# Designing a minibinder for ribosomal protein uL13

The binder covers a patch of helices and loops on the large ribosomal subunit protein uL13 of Mycobacterium tuberculosis, where nonpolar side chains lie among basic residues and exposed backbone.

Target sequence: MPTYAPKAGDTTRSWYVIDATDVVLGRLAVAAANLLRGKHKPTFAPNVDGGDFVIVINADKVAISGDKLQHKMVYRHSGYPGGLHKRTIGELMQRHPDRVVEKAILGMLPKNRLSRQIQRKLRVYAGPEHPHSAQQPVPYELKQVAQ

Starting binder, 94 residues: GLEFFLKKAEKFIKKGNIKGLSELFAEELEDDFSYDIIEYFSDKLAKYADYFSEDDVYDFFALIAVLSDDLDKEKNEVFQKKLLEKIKERKEKQ

Modelled complex:
């Protein structure tokens, strides 16, 4: 096996694509944040921004634990909040599922100047398509564990 | 006070309403909070371990992050780790 990566560009930063379909939002957010930070790499260059680019697709189909009926749009039965703000999680998921997933992922990043650089490597899409095929993103599989 | 707040939290937990629970805590955690409050809430919420999966805890904190712009992310991470730890301890004793 060659000691260098398949391509020189890939040795510095990789591109991953995560399909959010039926993945629990919180697990998706932690996994994506770890990829963005480079925590999946034991020795990935602490001297450089060591994280990778992360594409998330199908954000509109992300799962929130304990409520499979959300895929059937039956929000009133389980998600009735106190309603102090004008928006609930259910309303945000209906209108901007990509922003919900994006904010969940960014919320897992430490608050420092590196996080601004890191967040530019995140691309979230509500539907199944993304415009980054030229980057040859590698699928990143997340375990679906309903416990 | 906190007793009334915890009664509201209990209702959401027992119904499996993680969205409501996160919305409730996002309001409470908007302001500065101490590590003592993290320990207090971790202890109180862990008593409901039979109603919480790990996925529920992951979603609870992810949704708080969605709802709050001024969240102290370091303290929130400590809270998440502590709650997961205490839930595991209680389930292992069962």
């Amino acid at each position: 096996m060659p000691t260098y990566a398949p391509k020189a560009g890939d040795t510095t930063r990789s591109w991953y694509v995560i399909d959010a379909t039926d993945v629990v939002l919180g697990r998706l957010a932690v996994a994506a944040a770890n990829l963005l930070r480079g925590k999946h790499k034991p020795t990935f260059a602490p001297n450089v921004d060591g994280g990778d680019f992360v594409i998330v697709i199908n954000a509109d189909k992300v799962a929130i634990s304990g409520d499979k009926l959300q895929h059937k749009m039956v929000y009133r039965h389980s998600g009735y909040p106190g309603g102090l703000h004008k928006r609930t999680i259910g309303e945000l998921m209906q209108r901007h599922p990509d922003r919900v997933v994006e904010k969940a992922i960014l919320g897992m990043l430490p608050k420092n100047r590196l996080s601004r650089q890191i967040q530019r490597k995140l691309r979230v899409y509500a539907g199944p398509e993304h415009p980054h095929s030229a980057q040859q993103p590698v699928p990143y599989e997340l375990k679906q564990v309903a416990q | 006070g906190l007793e009334f707040f915890l009664k509201k939290a209990e209702k959401f937990i027992k119904k499996g309403n993680i969205k409501g629970l996160s919305e409730l805590f996002a309001e409470e955690l908007e302001d500065d909070f101490s590590y003592d409050i993290i320990e207090y809430f971790s202890d109180k919420l862990a008593k409901y371990a039979d109603y919480f999966s790990e996925d529920d805890v992951y979603d609870f904190f992810a949704l708080i992050a969605v709802l709050s712009d001024d969240l102290d992310k370091e303290k929130n991470e400590v809270f998440q780790k502590k709650l997961l730890e205490k839930i595991k301890e209680r389930k292992e004793k069962q």

Every structure and binding effect here is computed rather than measured. Each design modifies the parent, meaning the best binder so far. Residues belong to the binder unless marked as the target's.

## Helix 4 and the following loop

Problem 1. So if I change Val66 to Trp, does predicted binding go down?

Solution. Yes, it drops sharply. Val66, on helix 4, nestles against target Val100, Lys103 and Ala104, whereas the Trp design cannot be placed reliably. The indole is probably too large for this site.

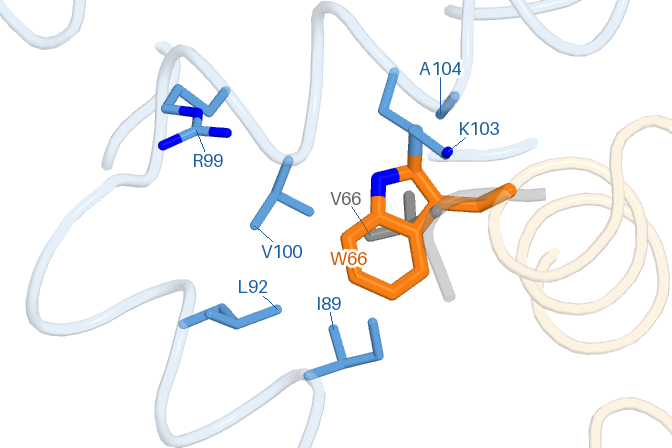
Val66 to Trp, with the old side chain gray, the new one orange and target residues, including Val100, Lys103 and Ala104, blue. In every panel, a dashed line is a polar contact in that particular model; the text goes by what most predictions agree on, which may be fewer bonds.

Problem 2. Verdict on Asn17 to Trp, Asp59 to Ser and Ala62 to Val?

Solution. Strongly detrimental, by prediction. In the parent, Asp59 hydrogen-bonds to target Leu25, Gly26 and Ser65, Ala62 touches target Leu25, and loop residue Asn17 has no stable partner. No dependable complex emerges, and no single change can be blamed.

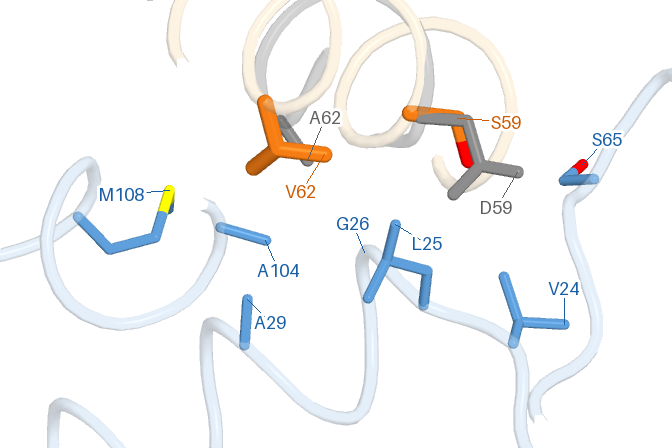
Asp59 to Ser and Ala62 to Val, near target Leu25, Gly26 and Ser65.

Problem 3. After changing Ser68 to Gln, does predicted binding fall?

Solution. No, it stays about level. Neither loop residue holds a lasting target contact. The binder shifts, trading contacts elsewhere, and the change is not kept.

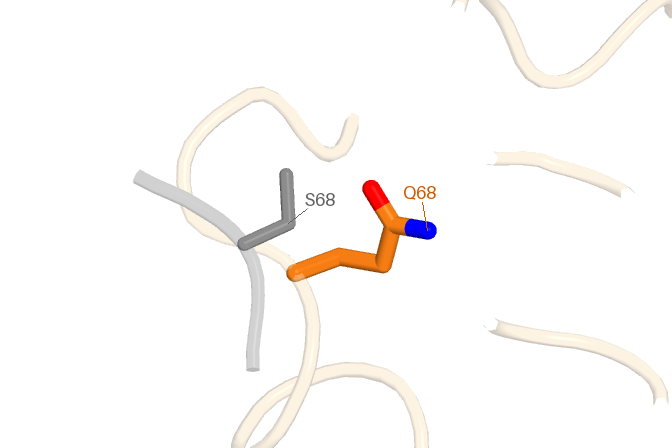
Ser68 to Gln, with no target residue near enough to draw.

Problem 4. If I change Leu67 to Asn, does modelled binding go down?

Solution. No, it holds roughly steady, and the parent stays. This helix 4 position gives up packing against target Ile89 but hydrogen-bonds through its backbone to target Arg87, which may compensate.

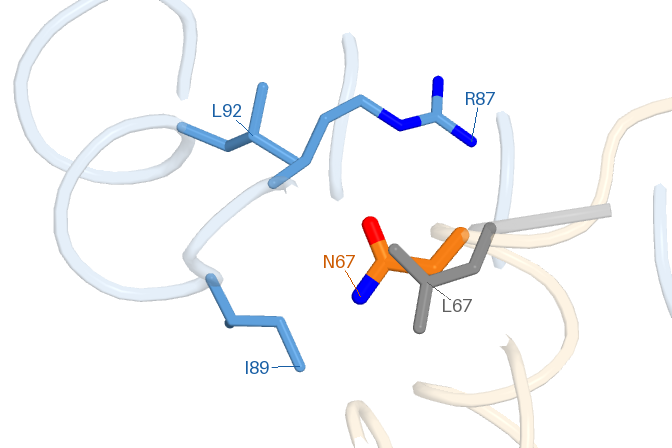
Leu67 to Asn, beside target Arg87, Ile89 and Leu92.

Problem 5. Verdict on Ala62 to Ile, Asp69 to Gln and Gln80 to Val?

Solution. Highly detrimental in the prediction, with no trustworthy placement. Ile62 may crowd target Leu25, and Gln69 lacks the charge that pairs Asp69 with target Lys103. Gln80, on helix 5, has no regular contact to lose. The effects cannot be separated.

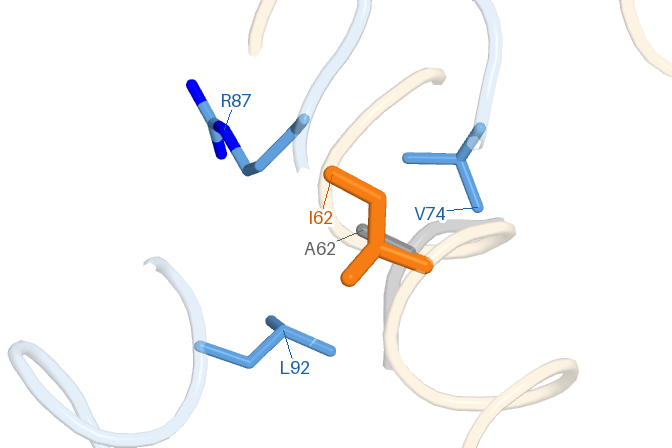
Ala62 to Ile, with the old binder laid onto the new pose, near target Val74, Arg87 and Leu92.

Problem 6. After changing Leu6 to Met, Asp31 to Lys and Leu63 to Phe, does predicted binding fall?

Solution. No, it goes up instead, and this design becomes the parent. Like leucine, Phe63 lies against target Leu25, Ile64 and Ile89, and its ring may fill that nonpolar patch better. Positions 6 and 31 make no lasting contact, but Phe63 is not tested alone and cannot take sole credit.

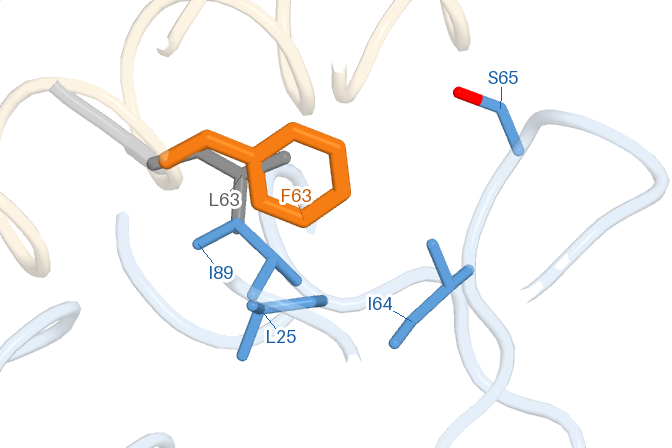
Leu63 to Phe, among target Leu25, Ile64 and Ile89.

## Helices 5 and 4

Problem 7. So if I change Lys73 to Phe, does predicted binding go down?

Solution. No, it goes up, and Phe73 is carried forward. On helix 5, lysine touches target Gly107 and hydrogen-bonds to the backbone of target Leu106. With the binder repositioned, phenylalanine meets target Arg37, Met108, Leu109 and Pro110. This largely nonpolar surface plausibly suits a ring better than a charge.

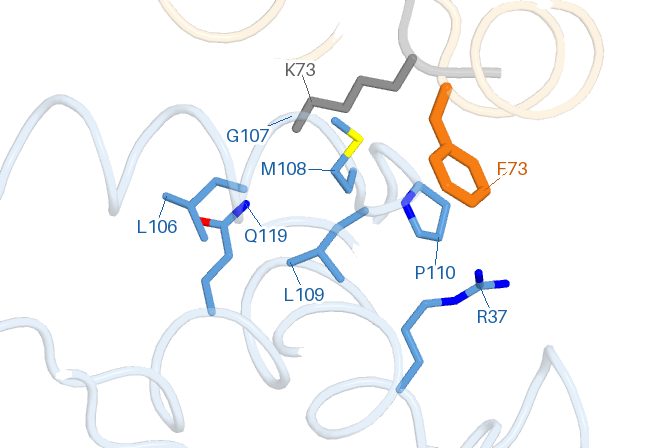
Lys73 to Phe, near target Arg37, Met108, Leu109 and Pro110.

Problem 8. Verdict on Asp59 to Phe?

Solution. Very detrimental to predicted binding. The binder moves, and the ring rests against target Val24, Leu25 and the loop from Ala63 to Gly66. Aspartate's hydrogen bonds to target Leu25, Gly26 and Ser65 disappear. Extra packing apparently cannot replace a polar partner for exposed backbone.

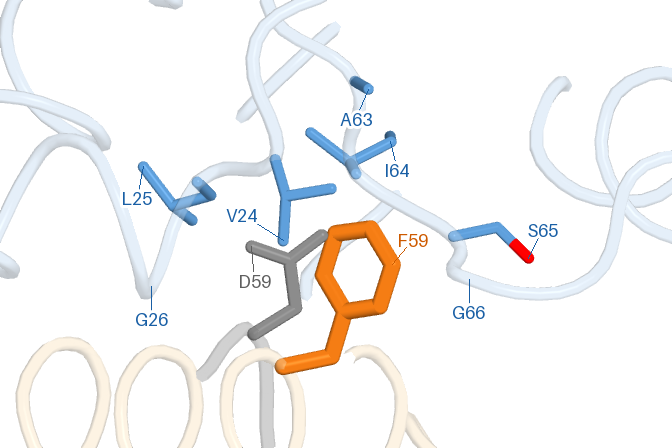
Asp59 to Phe, beside target Leu25, Gly26 and Ser65.

## Helices 1 and 2

Problem 9. After changing Lys15 to Phe, does computed binding fall?

Solution. No, it stays about level, so Lys15 remains. This previously unengaged helix 1 position reaches target Met73, Val74 and His77, but Asp59 loses some hydrogen bonding, perhaps cancelling the gain.

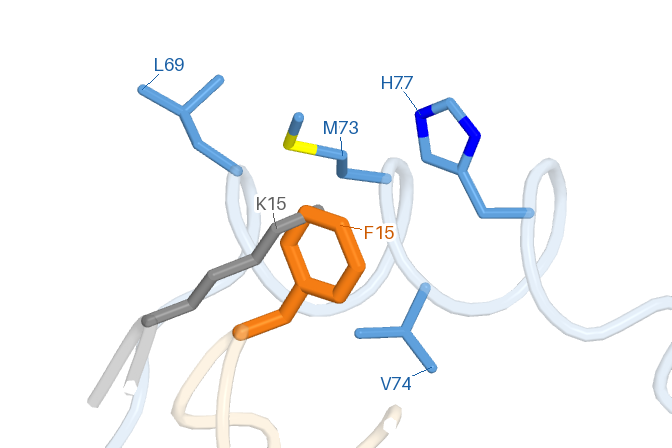
Lys15 to Phe, near target Met73, Val74 and His77.

Problem 10. If I change Glu27 to Tyr, does predicted binding go down?

Solution. No, it rises, giving a new parent. On helix 2, glutamate forms a salt bridge with target Lys86. Tyrosine instead lies against that lysine and hydrogen-bonds to the backbone of target Arg87. That combination may be worth more than an exposed charge pair.

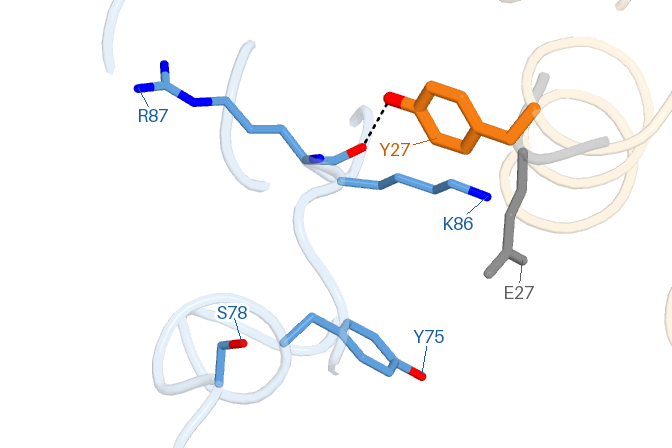
Glu27 to Tyr, beside target Lys86 and Arg87.

Problem 11. Verdict on Lys19 to Phe?

Solution. Neutral in the prediction, and not kept. This helix 2 position loses its salt bridge to target Asp67, retains target Ile89 and adds target Met73 and Thr88. The binder shifts and Glu23 and Tyr27 lose contacts, suggesting an even trade.

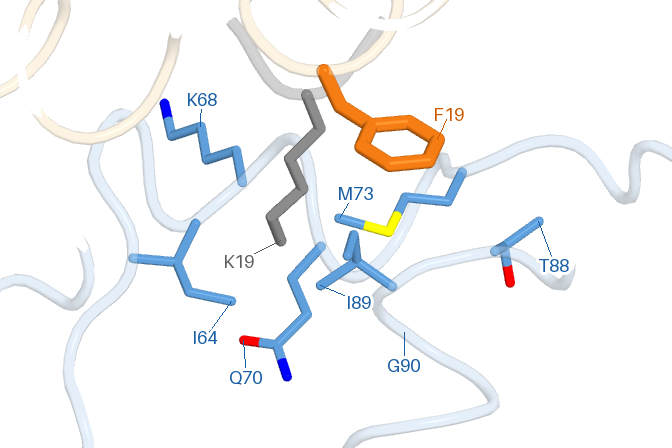
Lys19 to Phe, near target Met73, Thr88 and Ile89.

## Helix 4 and the surrounding rim

Problem 12. After changing Lys19 to His, Asp55 to Thr and Ala62 to Leu, does predicted binding fall?

Solution. Yes, steeply. Salt bridges from Lys19 to target Asp67 and from Asp55 to target Arg27 vanish. In the shifted complex, His19 meets target Ser65 and Tyr75, Thr55 has no stable partner, and Leu62 touches target Ala104 as well as Leu25. Lost charge pairs and crowding could both contribute.

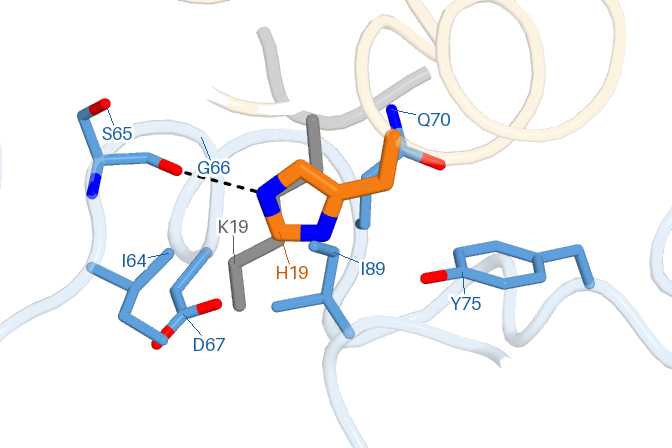
Lys19 to His, near target Ser65, Asp67 and Tyr75.

Problem 13. So if I change Tyr58 to Gln, does modelled binding go down?

Solution. Yes, it drops a long way. Tyrosine spans target Gly26, Arg27 and Val30, while glutamine reaches only the glycine and the binder moves. A broad ring seems necessary to cover this stretch of target helix.

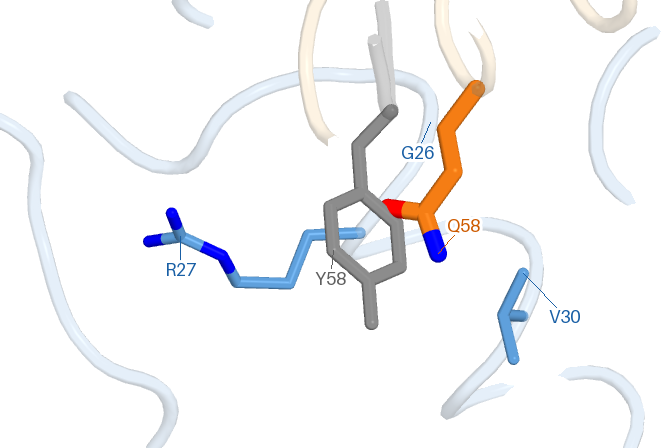
Tyr58 to Gln, against target Gly26, Arg27 and Val30.

Problem 14. Verdict on Asn17 to Asp?

Solution. Beneficial, by prediction, and Asp17 joins the parent. Asparagine only grazes target Gln70, and aspartate has no persistent partner, so the contacts do not explain the gain.

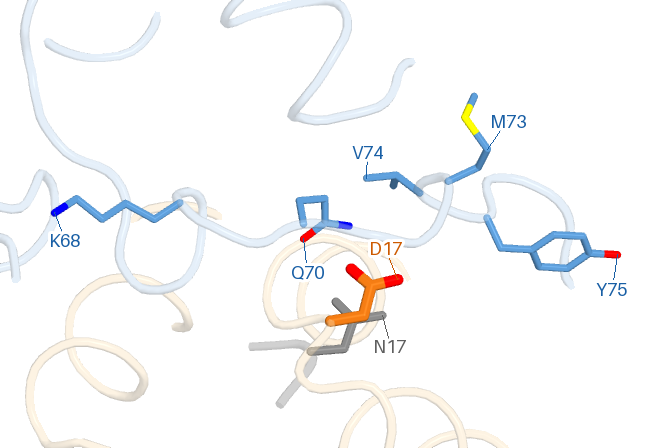
Asn17 to Asp, near target Lys68, Gln70 and Met73.

Problem 15. After changing Asp70 to Trp, does predicted binding fall?

Solution. No, it stays roughly level, and the parent stands. The loop aspartate just brushes target Lys111, and tryptophan finds nothing to settle against. The position appears peripheral.

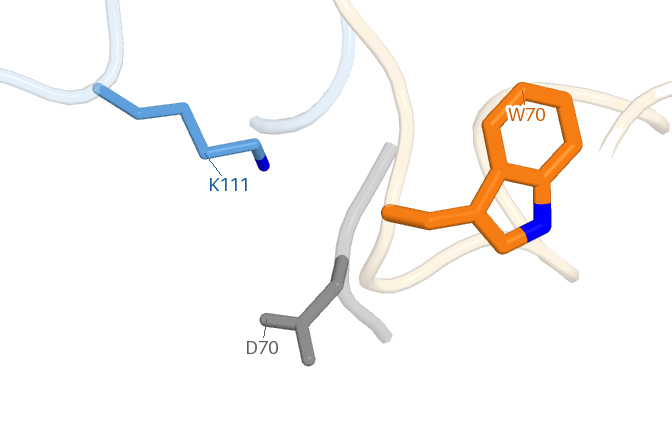
Asp70 to Trp, near target Lys111.

Problem 16. If I change Lys19 to Ala, Asp56 to Lys and Asp59 to Phe, does computed binding go down?

Solution. Yes, it drops heavily. Ala19 still touches target Ile89 but cannot pair with target Asp67. Lys56 loses the hydrogen bond to target Ser65, and Phe59 exchanges its hydrogen bonds for packing. Phe59 alone does great damage in an earlier parent, so it may suffice here.

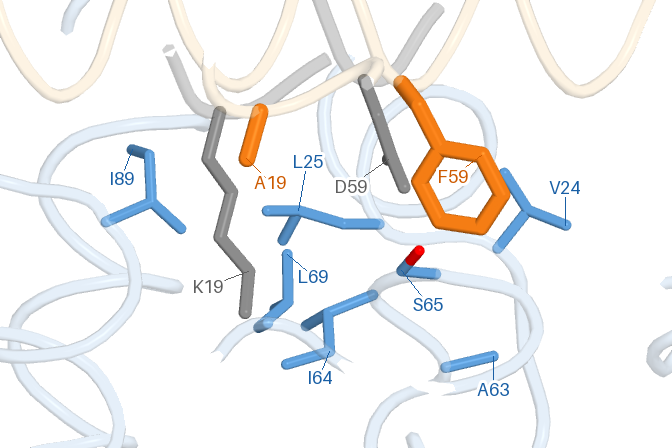
Asp59 to Phe and Lys19 to Ala, near target Ile64, Ser65 and Ile89.

Problem 17. Verdict on Tyr27 to Glu, Phe63 to Leu and Phe73 to Lys?

Solution. Detrimental to predicted binding. With these starting residues restored, position 27 lets go of target Lys86 and Arg87, and position 73 leaves target Met108, Leu109 and Pro110 for Leu106 and Gly107. Leu63 keeps the same partners. The result supports the three rings as a group.

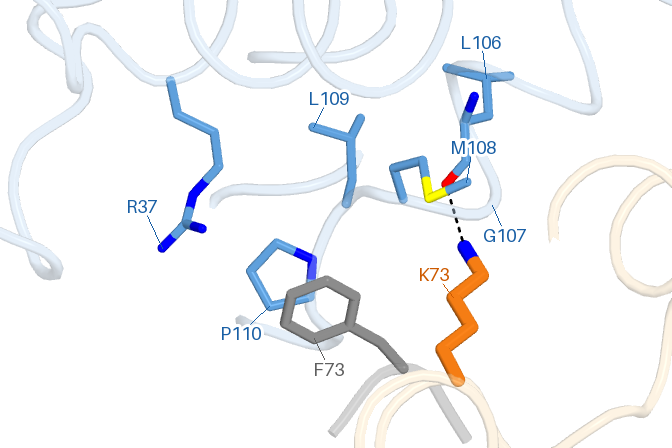
Phe73 to Lys, near target Leu106, Gly107, Met108 and Pro110.

Problem 18. After changing Tyr58 to Met, does predicted binding fall?

Solution. Yes, it goes far down. Methionine retains target Gly26 and Arg27 but misses target Val30, and Glu54 loses its salt bridge to that arginine. Taken with glutamine, this suggests that the ring's shape matters beyond nonpolar character alone.

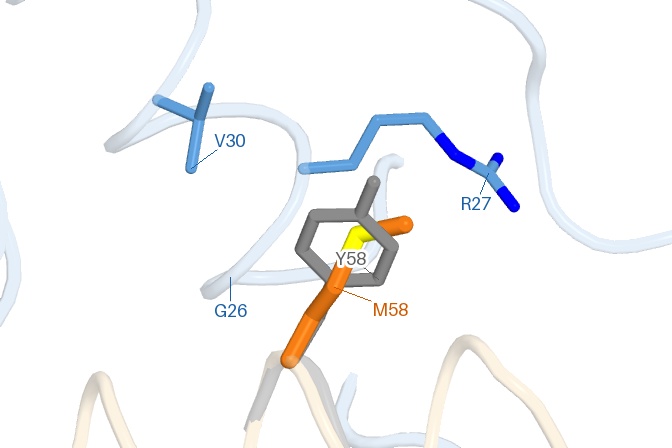
Tyr58 to Met, against target Gly26, Arg27 and Val30.

Problem 19. So if I change Val66 to Phe, does predicted binding go down?

Solution. Yes, it drops. Phenylalanine keeps valine's partners and adds target Leu92, but Lys19 loses target Asp67 and Ile89. As with tryptophan, extra bulk probably keeps the binder from seating well.

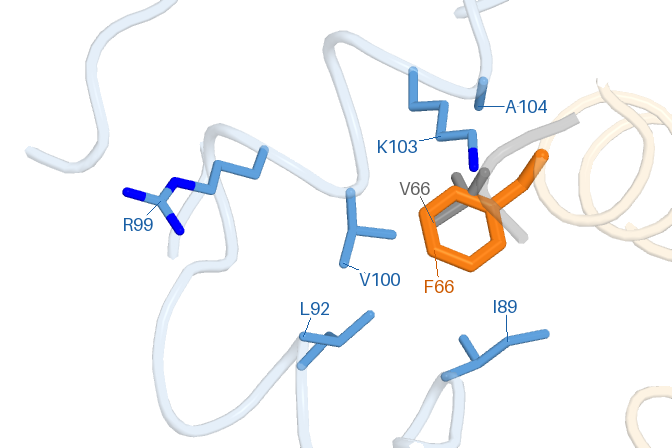
Val66 to Phe, among target Ile89, Leu92, Val100 and Lys103.

## The whole interface

The best design comes from Problem 14 and is predicted to bind far better than the start. It carries Leu6 to Met, Asn17 to Asp, Glu27 to Tyr, Asp31 to Lys, Leu63 to Phe and Lys73 to Phe.

Final sequence: GLEFFMKKAEKFIKKGDIKGLSELFAYELEKDFSYDIIEYFSDKLAKYADYFSEDDVYDFFAFIAVLSDDLDFEKNEVFQKKLLEKIKERKEKQ

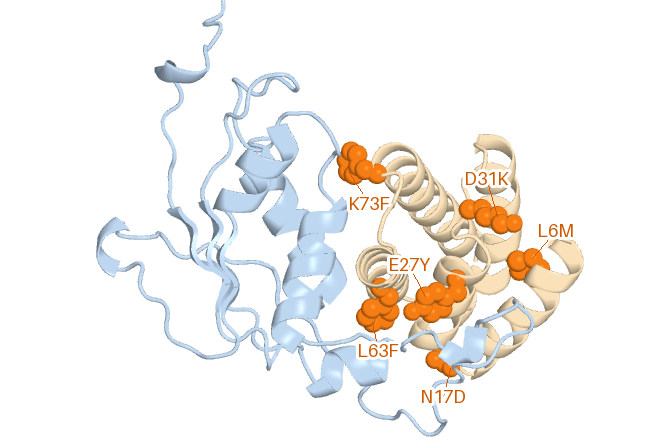
The final complex, with the target pale blue, the binder pale orange and side chains that differ from the start as orange spheres.

The predictions favor an interface built on helix 4: an aromatic Tyr58 across target Gly26, Arg27 and Val30, a hydrogen-bonding Asp59 at target Gly26 and Ser65, and a compact Val66 against target Val100 and Ala104. A small Ala62 and a large nonpolar Phe63 beside target Leu25 also appear favored, though only combined changes test them.

Around this core, the predictions reward Phe73 on the target's Met108 to Pro110 stretch and Tyr27 at target Lys86 and Arg87, along with Asp17 for unclear reasons. The best design also sets acidic residues opposite target Arg27, Arg37 and Lys103.

They argue against bulky rings at 59 or 66, removing the ring at 58 and, less certainly, enlarging 62. Aromatics at 15, 19 and 70 bring no predicted gain, so new packing seems worthwhile only where it suits the local surface and costs little elsewhere.